The target is a DUF4936 family protein from Undibacterium.

Target sequence: MDCYVYFKTPQAQAAQVLQEQALWQQAIAAQLGCQGKLQRRPEIRDGLQTWMEVYRDVPPDFPARLSALLASQSLPLLNSVPRHQELFVDC

Starting minibinder: SSSILLKALKELQEELIWYMADIGPAYNASDFQRFFQYIAEQKDFDLDNPKDVEKLKRFFIEELGMDEEVFYDVFERLKAKVERLQ

This is the structural model for those sequences.
Amino acid sequence: MDCYVYFKTPQAQAAQVLQEQALWQQAIAAQLGCQGKLQRRPEIRDGLQTWMEVYRDVPPDFPARLSALLASQSLPLLNSVPRHQELFVDC
Amino acid sequence: SSSILLKALKELQEELIWYMADIGPAYNASDFQRFFQYIAEQKDFDLDNPKDVEKLKRFFIEELGMDEEVFYDVFERLKAKVERLQ
């Protein structure tokens, strides 16, 4: 299974997103043993940037573990924005 | 389904993650995976056969309540990928 998490932030917050994401990915690697990838659309829509966290080959409970881990972290921006988690199985 | 159609469905799956981000939270991965599974399970599904297309439309628009604009966006993306792979 692959897990995708997308969220949107104002353009002015891009530096804080990158700072918090660096810490976030370190926590995920340390506690869940997963290496994530962060991507962003190049364009801005309605003043918002769209970010995507990508996690390959994760177990079915990964979204629940990811949410629980984030809630325990001092990452105020990432904990304040709506996050949309999607799981995909292989076809 | 044909090997070209199955390959097109796999390529479309990754594209639709960004599409879901664009259209908002009304749809999730399972909505589009159900669309792909329906097509992939058909032995001889043909995108150019009006009867096959009508069955797909009836199932997703009328029975499952998929928005007609979203259905056509996904369907046209699938057609374009099949045409490119031929």

All structures and effects on binding described here are a model's predictions, plausible but never measured.

The first mutant carried Asn49→Asp, in a binder loop that made no lasting contact with the target. Predicted affinity stayed about level, and the starting design remained the baseline. Asp49 was just as detached, which probably explains why its charge mattered little. Elsewhere, the binder's Lys10 formed a salt bridge with target Asp2 but approached the like-charged Arg56, while binder Trp18 gained contact with Thr50 and binder Met20 lost contact with Glu86.

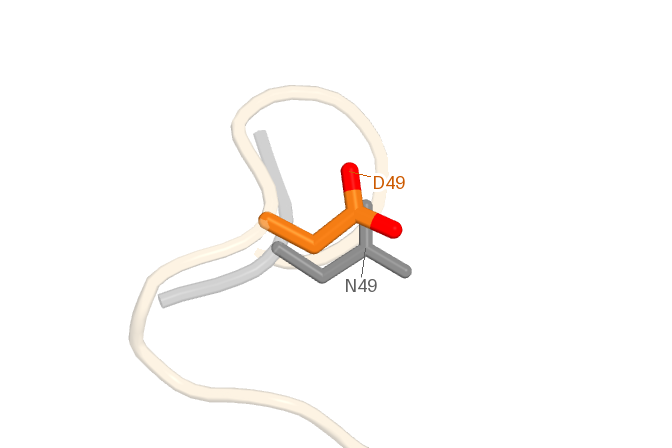
Asn49→Asp, with the old binder overlaid on the new pose, the old side chain gray and the new one orange; target residues, blue in these close-ups, are too distant to appear. Only one of the repeated predictions is pictured each time, with dashes for its possible hydrogen bonds; some don't hold up in repeat predictions, and the text doesn't count them.

Asp22→Ile changed a residue in the binder's first helix that formed salt bridges with the target's loop residues Arg41 and Arg45. The modelled interaction weakened, and the mutation was dropped. The binder could no longer be placed reliably. Isoleucine cannot pair with arginine as a carboxylate does, so the likely cost was the loss of charge complementarity.

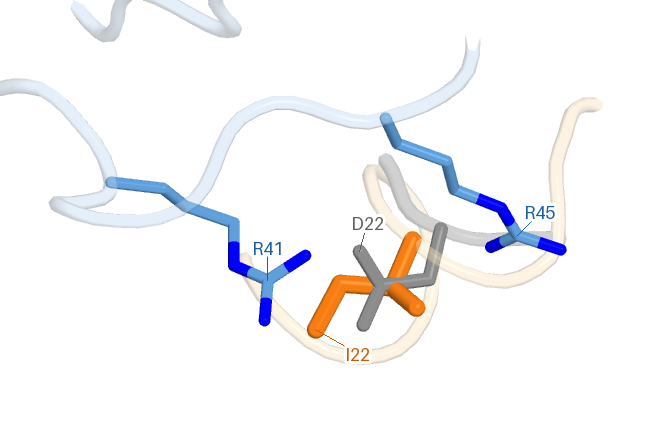
Asp22→Ile, shown with target Arg41 and Arg45.

Tyr27→Arg and Asn28→Lys together altered two binder loop residues that only grazed target Glu86. There was no appreciable change in predicted affinity, and neither was kept. Despite the nearby acid, neither basic side chain found a steady partner. Binder Glu14 gained a hydrogen bond to target Tyr4, and binder Lys10 again sat by Asp2 and Arg56. Meanwhile, binder Met20 came away from Glu86 and Phe88, and binder Ala29 lost its backbone bond to Glu86. These shifts may have roughly cancelled.

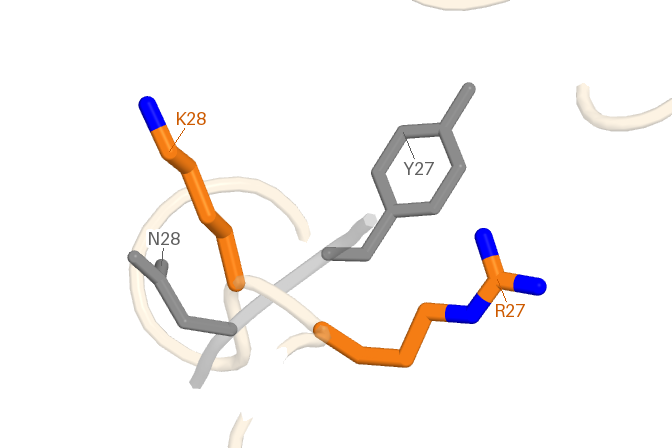
Tyr27→Arg and Asn28→Lys, with the old binder overlaid on the new pose and no target residue near enough to draw.

The next mutant combined Ala29→Ser and Gln33→Asn in the binder's second helix. Ala29 had rested against target Glu86 and Phe88, with a backbone hydrogen bond to Glu86, while Gln33 lay on Phe88 and bonded to the backbone of Val89. Predicted affinity rose, and this became the baseline. Ser29 kept the alanine's contacts and added hydrogen bonds to Glu86 and the target's Leu87 backbone. Asn33 bonded to the backbones of Leu87 and Val89 and lay against Phe88 and Val89. Binder Ile17 also reached target Tyr6. Short polar side chains seem well suited to the exposed backbone along this target strand, though the gain cannot be assigned to either mutation alone.

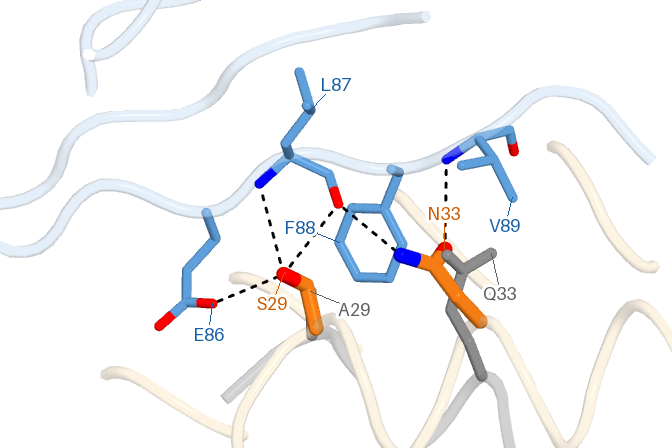
Ala29→Ser and Gln33→Asn beside target Glu86, Leu87, Phe88 and Val89.

Ala21→Met was paired with Asp22→Phe. The binder's Ala21 had sat against target Tyr6 and made a backbone hydrogen bond to Lys8, and Asp22 had paired with the loop arginines. The modelled interaction became much weaker, so the baseline stood. No dependable pose emerged. Losing the acid probably hurt, as it had with isoleucine, and methionine may also have crowded the alanine's site.

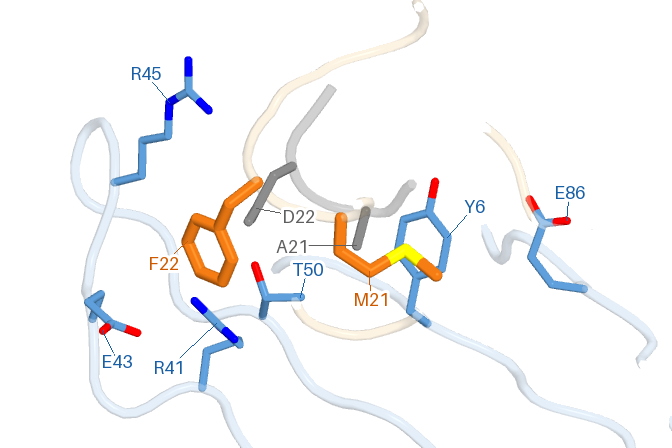
Ala21→Met and Asp22→Phe, with target residues including Tyr6, Arg41 and Arg45.

Ala21→Val changed the same neighbor of target Tyr6 and Lys8, this time with Phe32→Met at a binder position that brushed target Phe88. Predicted affinity fell, and both were discarded. Val21 still touched Tyr6 but lacked the bond to Lys8, while Met32 stayed marginal. Binder Trp18 lost contact with target Arg40, and binder Ser29 lost its backbone-mediated bonds to Glu86 and Leu87. The branched valine may have nudged the binder out of position, although Met32 could have contributed.

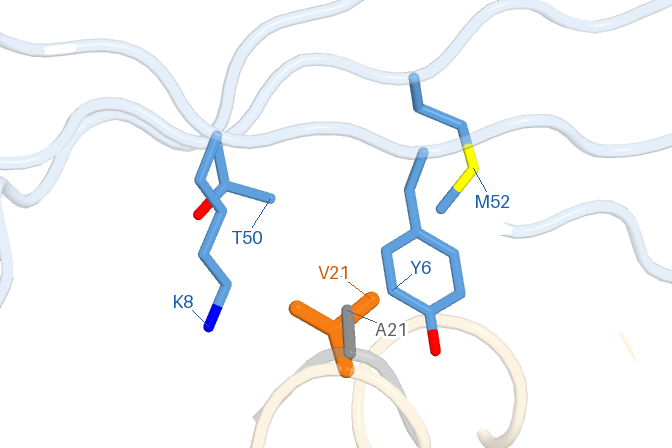
Ala21→Val among target Tyr6, Lys8, Thr50 and Met52.

Trp18→Tyr and Phe36→Val replaced two binder aromatics. Trp18 had spread across target Gln39, Arg40, Arg41, Thr50 and Met52, and Phe36 had leaned on Phe88. A steep drop in predicted affinity ruled the pair out. The model gave no trustworthy arrangement of the complex. Both replacements were smaller and presumably left nonpolar surface uncovered, but their shares of the loss are unknown.

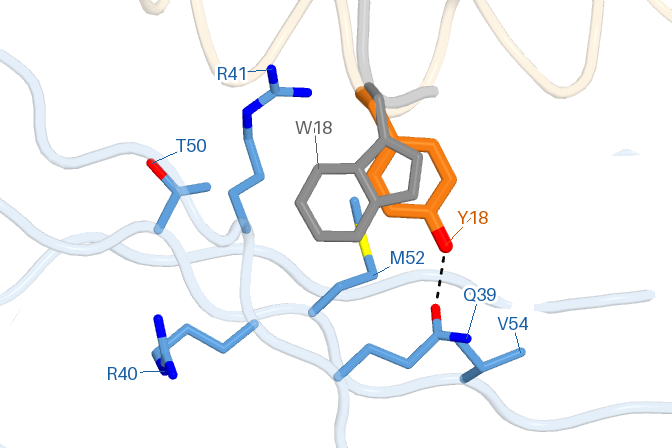
Trp18→Tyr, with target residues including Gln39, Arg40, Arg41, Thr50 and Met52.

Ser29→Asp altered the binder serine that hydrogen-bonded to target Glu86 and Leu87 and touched Phe88. The modelled interaction got weaker, and serine was retained. The mutant's pose was uncertain. Aspartate would put a negative charge beside Glu86 and remove a hydrogen-bond donor, which may explain why it fared poorly where neutral alanine and serine both fitted.

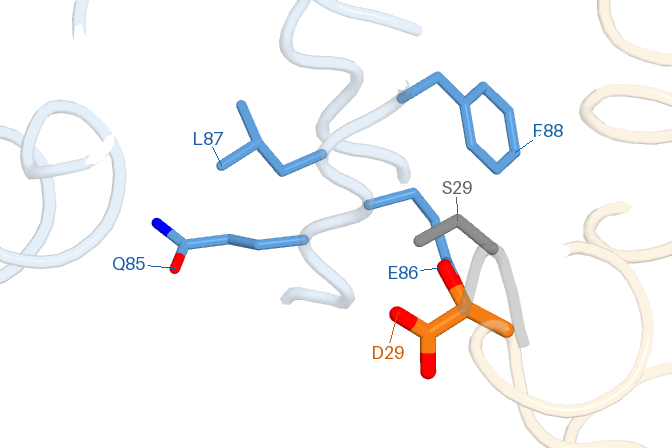
Ser29→Asp beside target Gln85, Glu86, Leu87 and Phe88.

Leu9→Val and Asn33→Phe came next. The binder's Leu9 had only skimmed target Cys91, whereas Asn33 bonded to the backbones of Leu87 and Val89. Predicted affinity declined, leaving the baseline unchanged. The binder found no convincing placement. Phenylalanine cannot make the side-chain hydrogen bonds that glutamine and asparagine offered, making it the likelier culprit, though the two mutations were not separated.

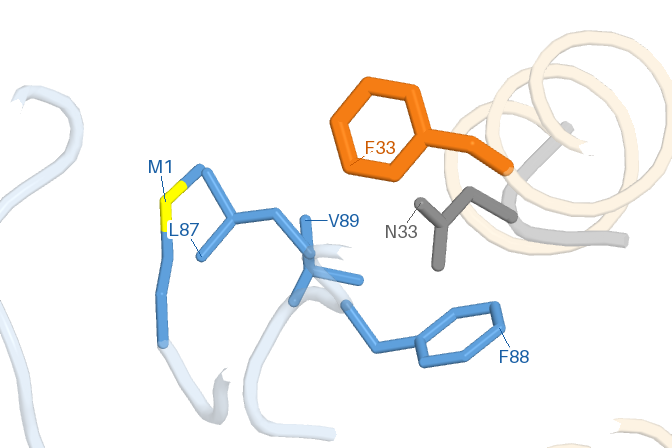
Asn33→Phe with target Met1, Leu87, Phe88 and Val89.

Phe32→Ser and Phe36→Trp changed two binder residues near target Phe88, the former barely reaching it and the latter packed against it. The modelled interaction weakened sharply, and the mutant was set aside. With no reliable pose to inspect, the cause remains a guess. Serine may have removed support within the binder, or tryptophan may have been too large for the space beside Phe88.

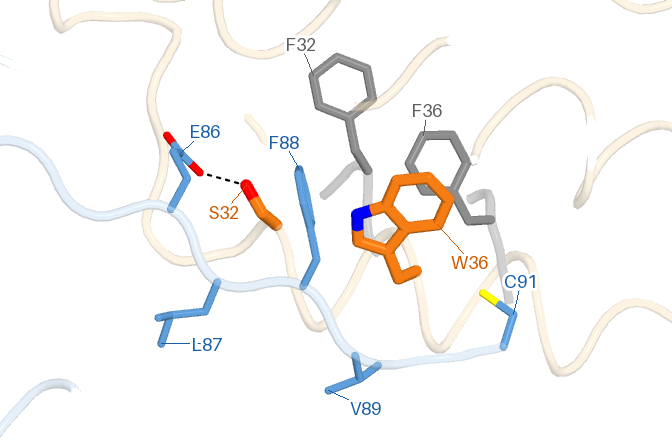
Phe32→Ser and Phe36→Trp, with target residues including Glu86, Phe88 and Cys91.

Leu6→Lys changed an early position in the binder's first helix that had no persistent target contact. Predicted affinity hardly moved, so leucine stayed. Lys6 just reached target Cys91, and binder Ile17 lost contact with Tyr6. The position seemed too peripheral to matter much.

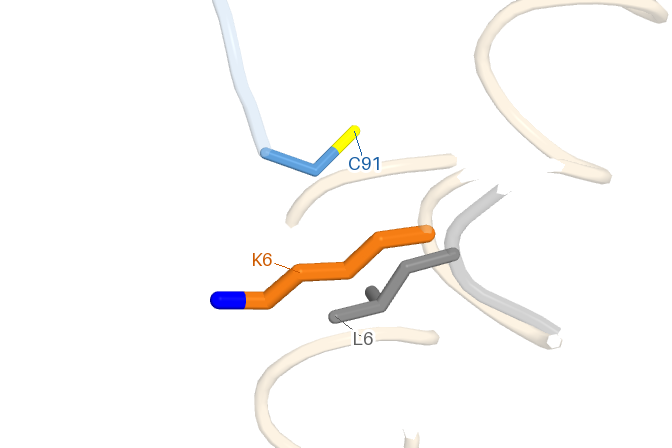
Leu6→Lys near target Cys91.

Gln13→Ile was combined with Gly24→Glu. The binder's Gln13 had lain on target Phe88 and bonded to the Val89 backbone, while Gly24, in a loop, had no regular partner. The modelled interaction strengthened, and both mutations entered the baseline. Ile13 gave up the hydrogen bond but packed against target Tyr4 as well as Phe88, and Glu24 formed a salt bridge with target Lys8. Binder Glu14 also gained a hydrogen bond to Tyr4. Better nonpolar packing between the aromatic rings and the new charge pair are both plausible contributors.

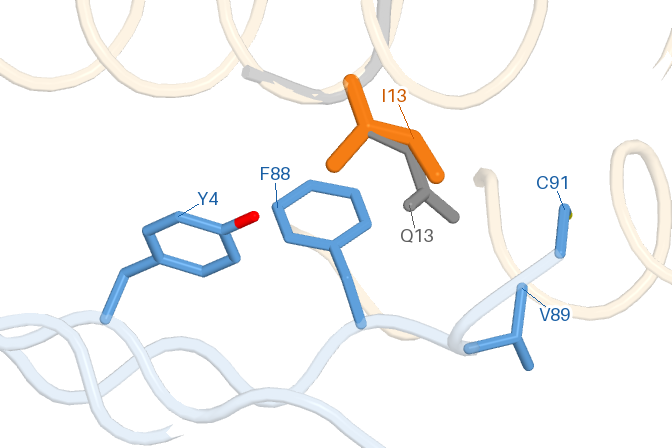
Gln13→Ile with target Tyr4, Phe88, Val89 and Cys91.

Leu6→Lys was then tested on this baseline, where the binder's Leu6 lightly touched target Cys91. Predicted affinity was essentially unchanged, and the mutation was not adopted. Lys6 packed more fully against Cys91, but contact at this edge apparently added little.

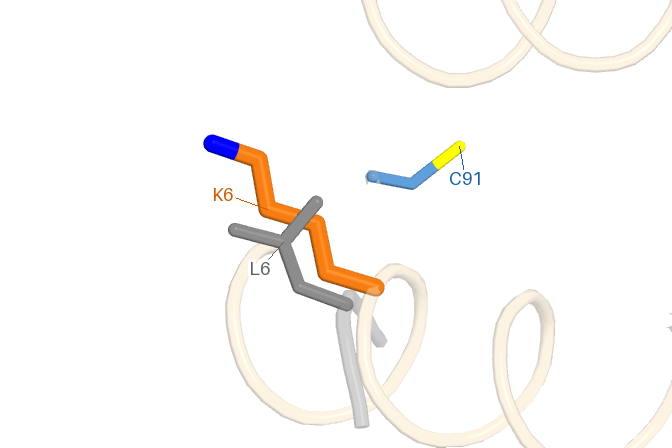
Leu6→Lys in the updated binder, beside target Cys91.

Ile17→Tyr and Met20→Trp enlarged two residues in the binder's first helix. Ile17 had contacted target Tyr4, Tyr6, Met52, Glu86 and Phe88, and Met20 had contacted Glu86 and Phe88. Predicted affinity fell steeply, and the baseline was kept. The model could not settle on a pose. The bulky rings probably would not fit where the helix lay close against the target's strands.

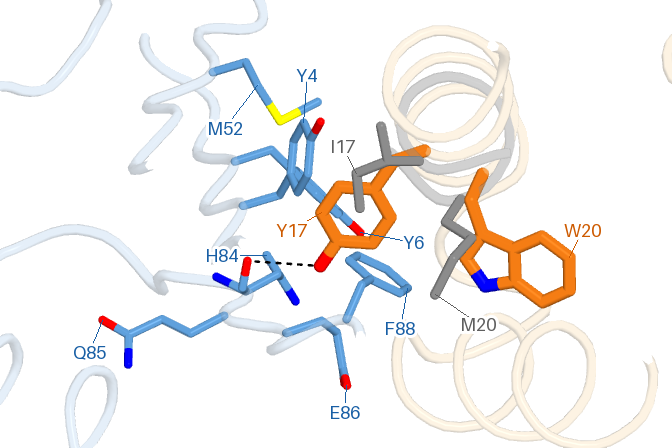
Ile17→Tyr and Met20→Trp, with target residues including Tyr4, Tyr6, Met52, Glu86 and Phe88.

Ile17→Ala and Met20→Ala shortened those same binder residues, which covered the target patch from Tyr4 to Phe88. The modelled interaction was far weaker, and this pair was also rejected. Again the placement was unreliable. Alanines would leave much of the nonpolar patch unfilled. Together, the two mutants suggested a need for medium-sized side chains here, without showing which position mattered more.

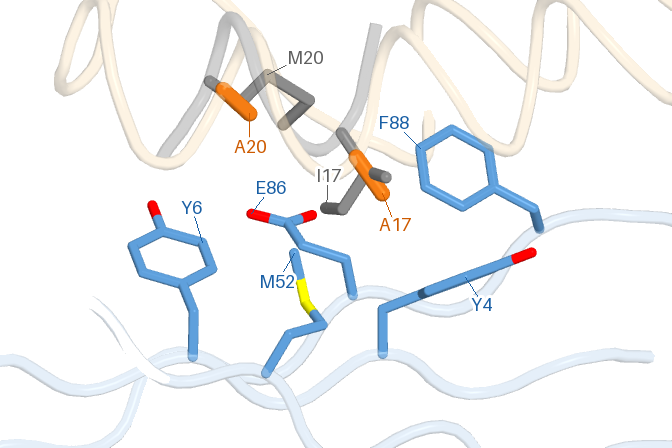
Ile17→Ala and Met20→Ala facing target Tyr4, Tyr6, Met52, Glu86 and Phe88.

Arg77→Ile changed a residue in the binder's fourth helix with no sustained target contact. Predicted affinity rose markedly, and the mutant became the baseline. Ile77 did not engage the target either. Binder Leu16 now packed against target Phe88, while binder Ile17 and Met20 lost that contact. These shifts do not explain so large a gain. An effect on the binder's own packing is possible but speculative.

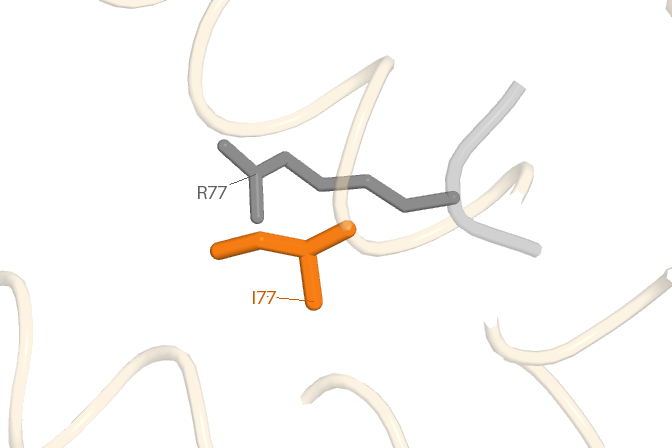
Arg77→Ile, with no target residue near enough to draw.

Arg34→Lys swapped basic residues at a position in the binder's second helix that had no stable target partner. The modelled interaction held steady, and arginine remained. Lys34 found no partner either, so little change was to be expected from a swap that preserved the charge.

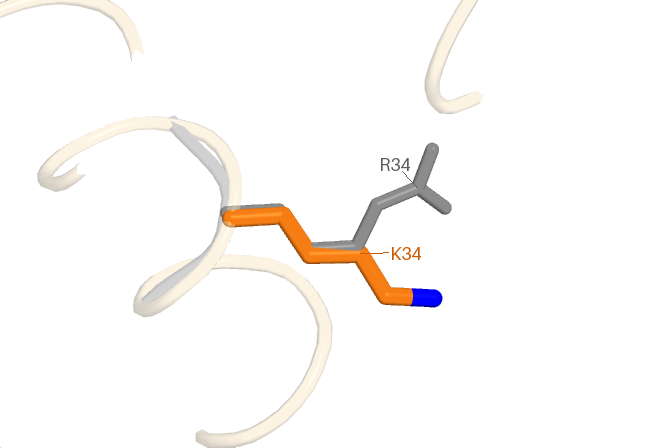
Arg34→Lys, with no target residue close enough to appear.

Phe36→Met and Leu56→Tyr altered the binder phenylalanine resting on target Phe88 and a third-helix residue with no steady target contact. Predicted affinity dropped, and neither was carried forward. Met36 still packed against Phe88, binder Met20 regained contact with it, and Tyr56 stayed off the interface. The contacts offer no clear explanation. Methionine may have been a poorer partner for the ring, or tyrosine may have disturbed the binder's fold.

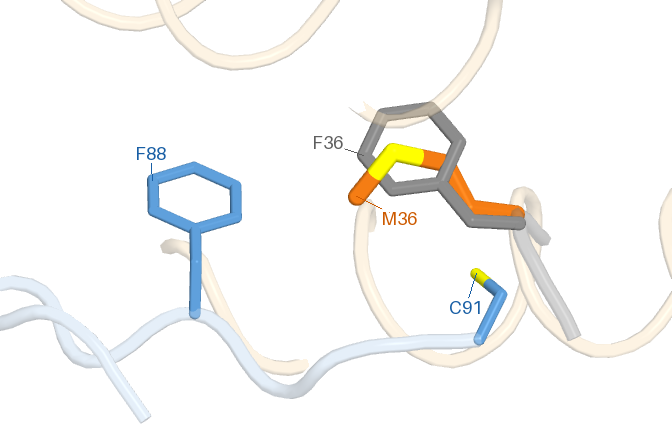
Phe36→Met beside target Phe88 and Cys91.

The best design overall was the Arg77→Ile mutant, which also carried Gln13→Ile, Gly24→Glu, Ala29→Ser and Gln33→Asn. Its interface was modelled with confidence, and its predicted affinity was far above that of the starting design.

Final sequence: SSSILLKALKELIEELIWYMADIEPAYNSSDFNRFFQYIAEQKDFDLDNPKDVEKLKRFFIEELGMDEEVFYDVFEILKAKVERLQ

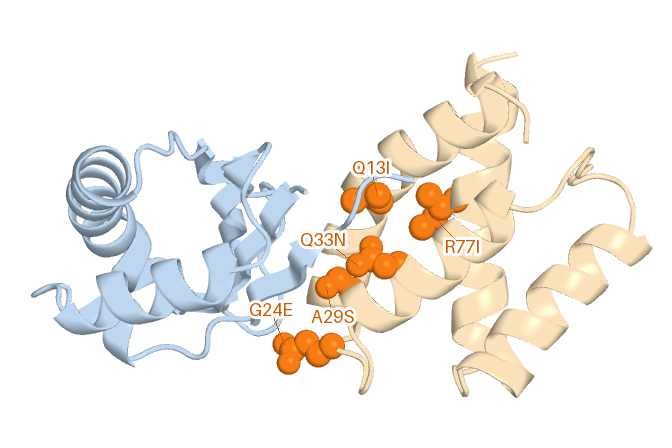
The final complex, with the target pale blue, the binder pale orange and the side chains that differ from the start as orange spheres.

Against this target, the predictions favor a helix that covers Tyr4, Tyr6, Met52 and Phe88 with medium-sized nonpolar side chains, supplied here by binder Ile13, Leu16 and Ile17, with Met20 alongside on Glu86. They favor a small residue at binder position 21, a broad tryptophan at 18 over target Gln39 to Arg41, and phenylalanine at 36 against Phe88. Along the target's Glu86 to Val89 stretch, they prefer short, neutral hydrogen-bonding residues such as binder Ser29 and Asn33. Acids suit the basic rim, with binder Asp22 pairing with Arg45, Glu24 with Lys8 and Glu14 with Arg56. Ile77 is worth keeping, although its predicted benefit is unexplained.

The predictions argue most directly against a hydrophobic residue at binder position 22 or an acid at 29. Evidence from paired mutations also discourages enlarging or trimming 17 and 20 together, adding bulk at 21, shrinking Trp18, replacing Phe32 or Phe36, and putting an aromatic ring at 33.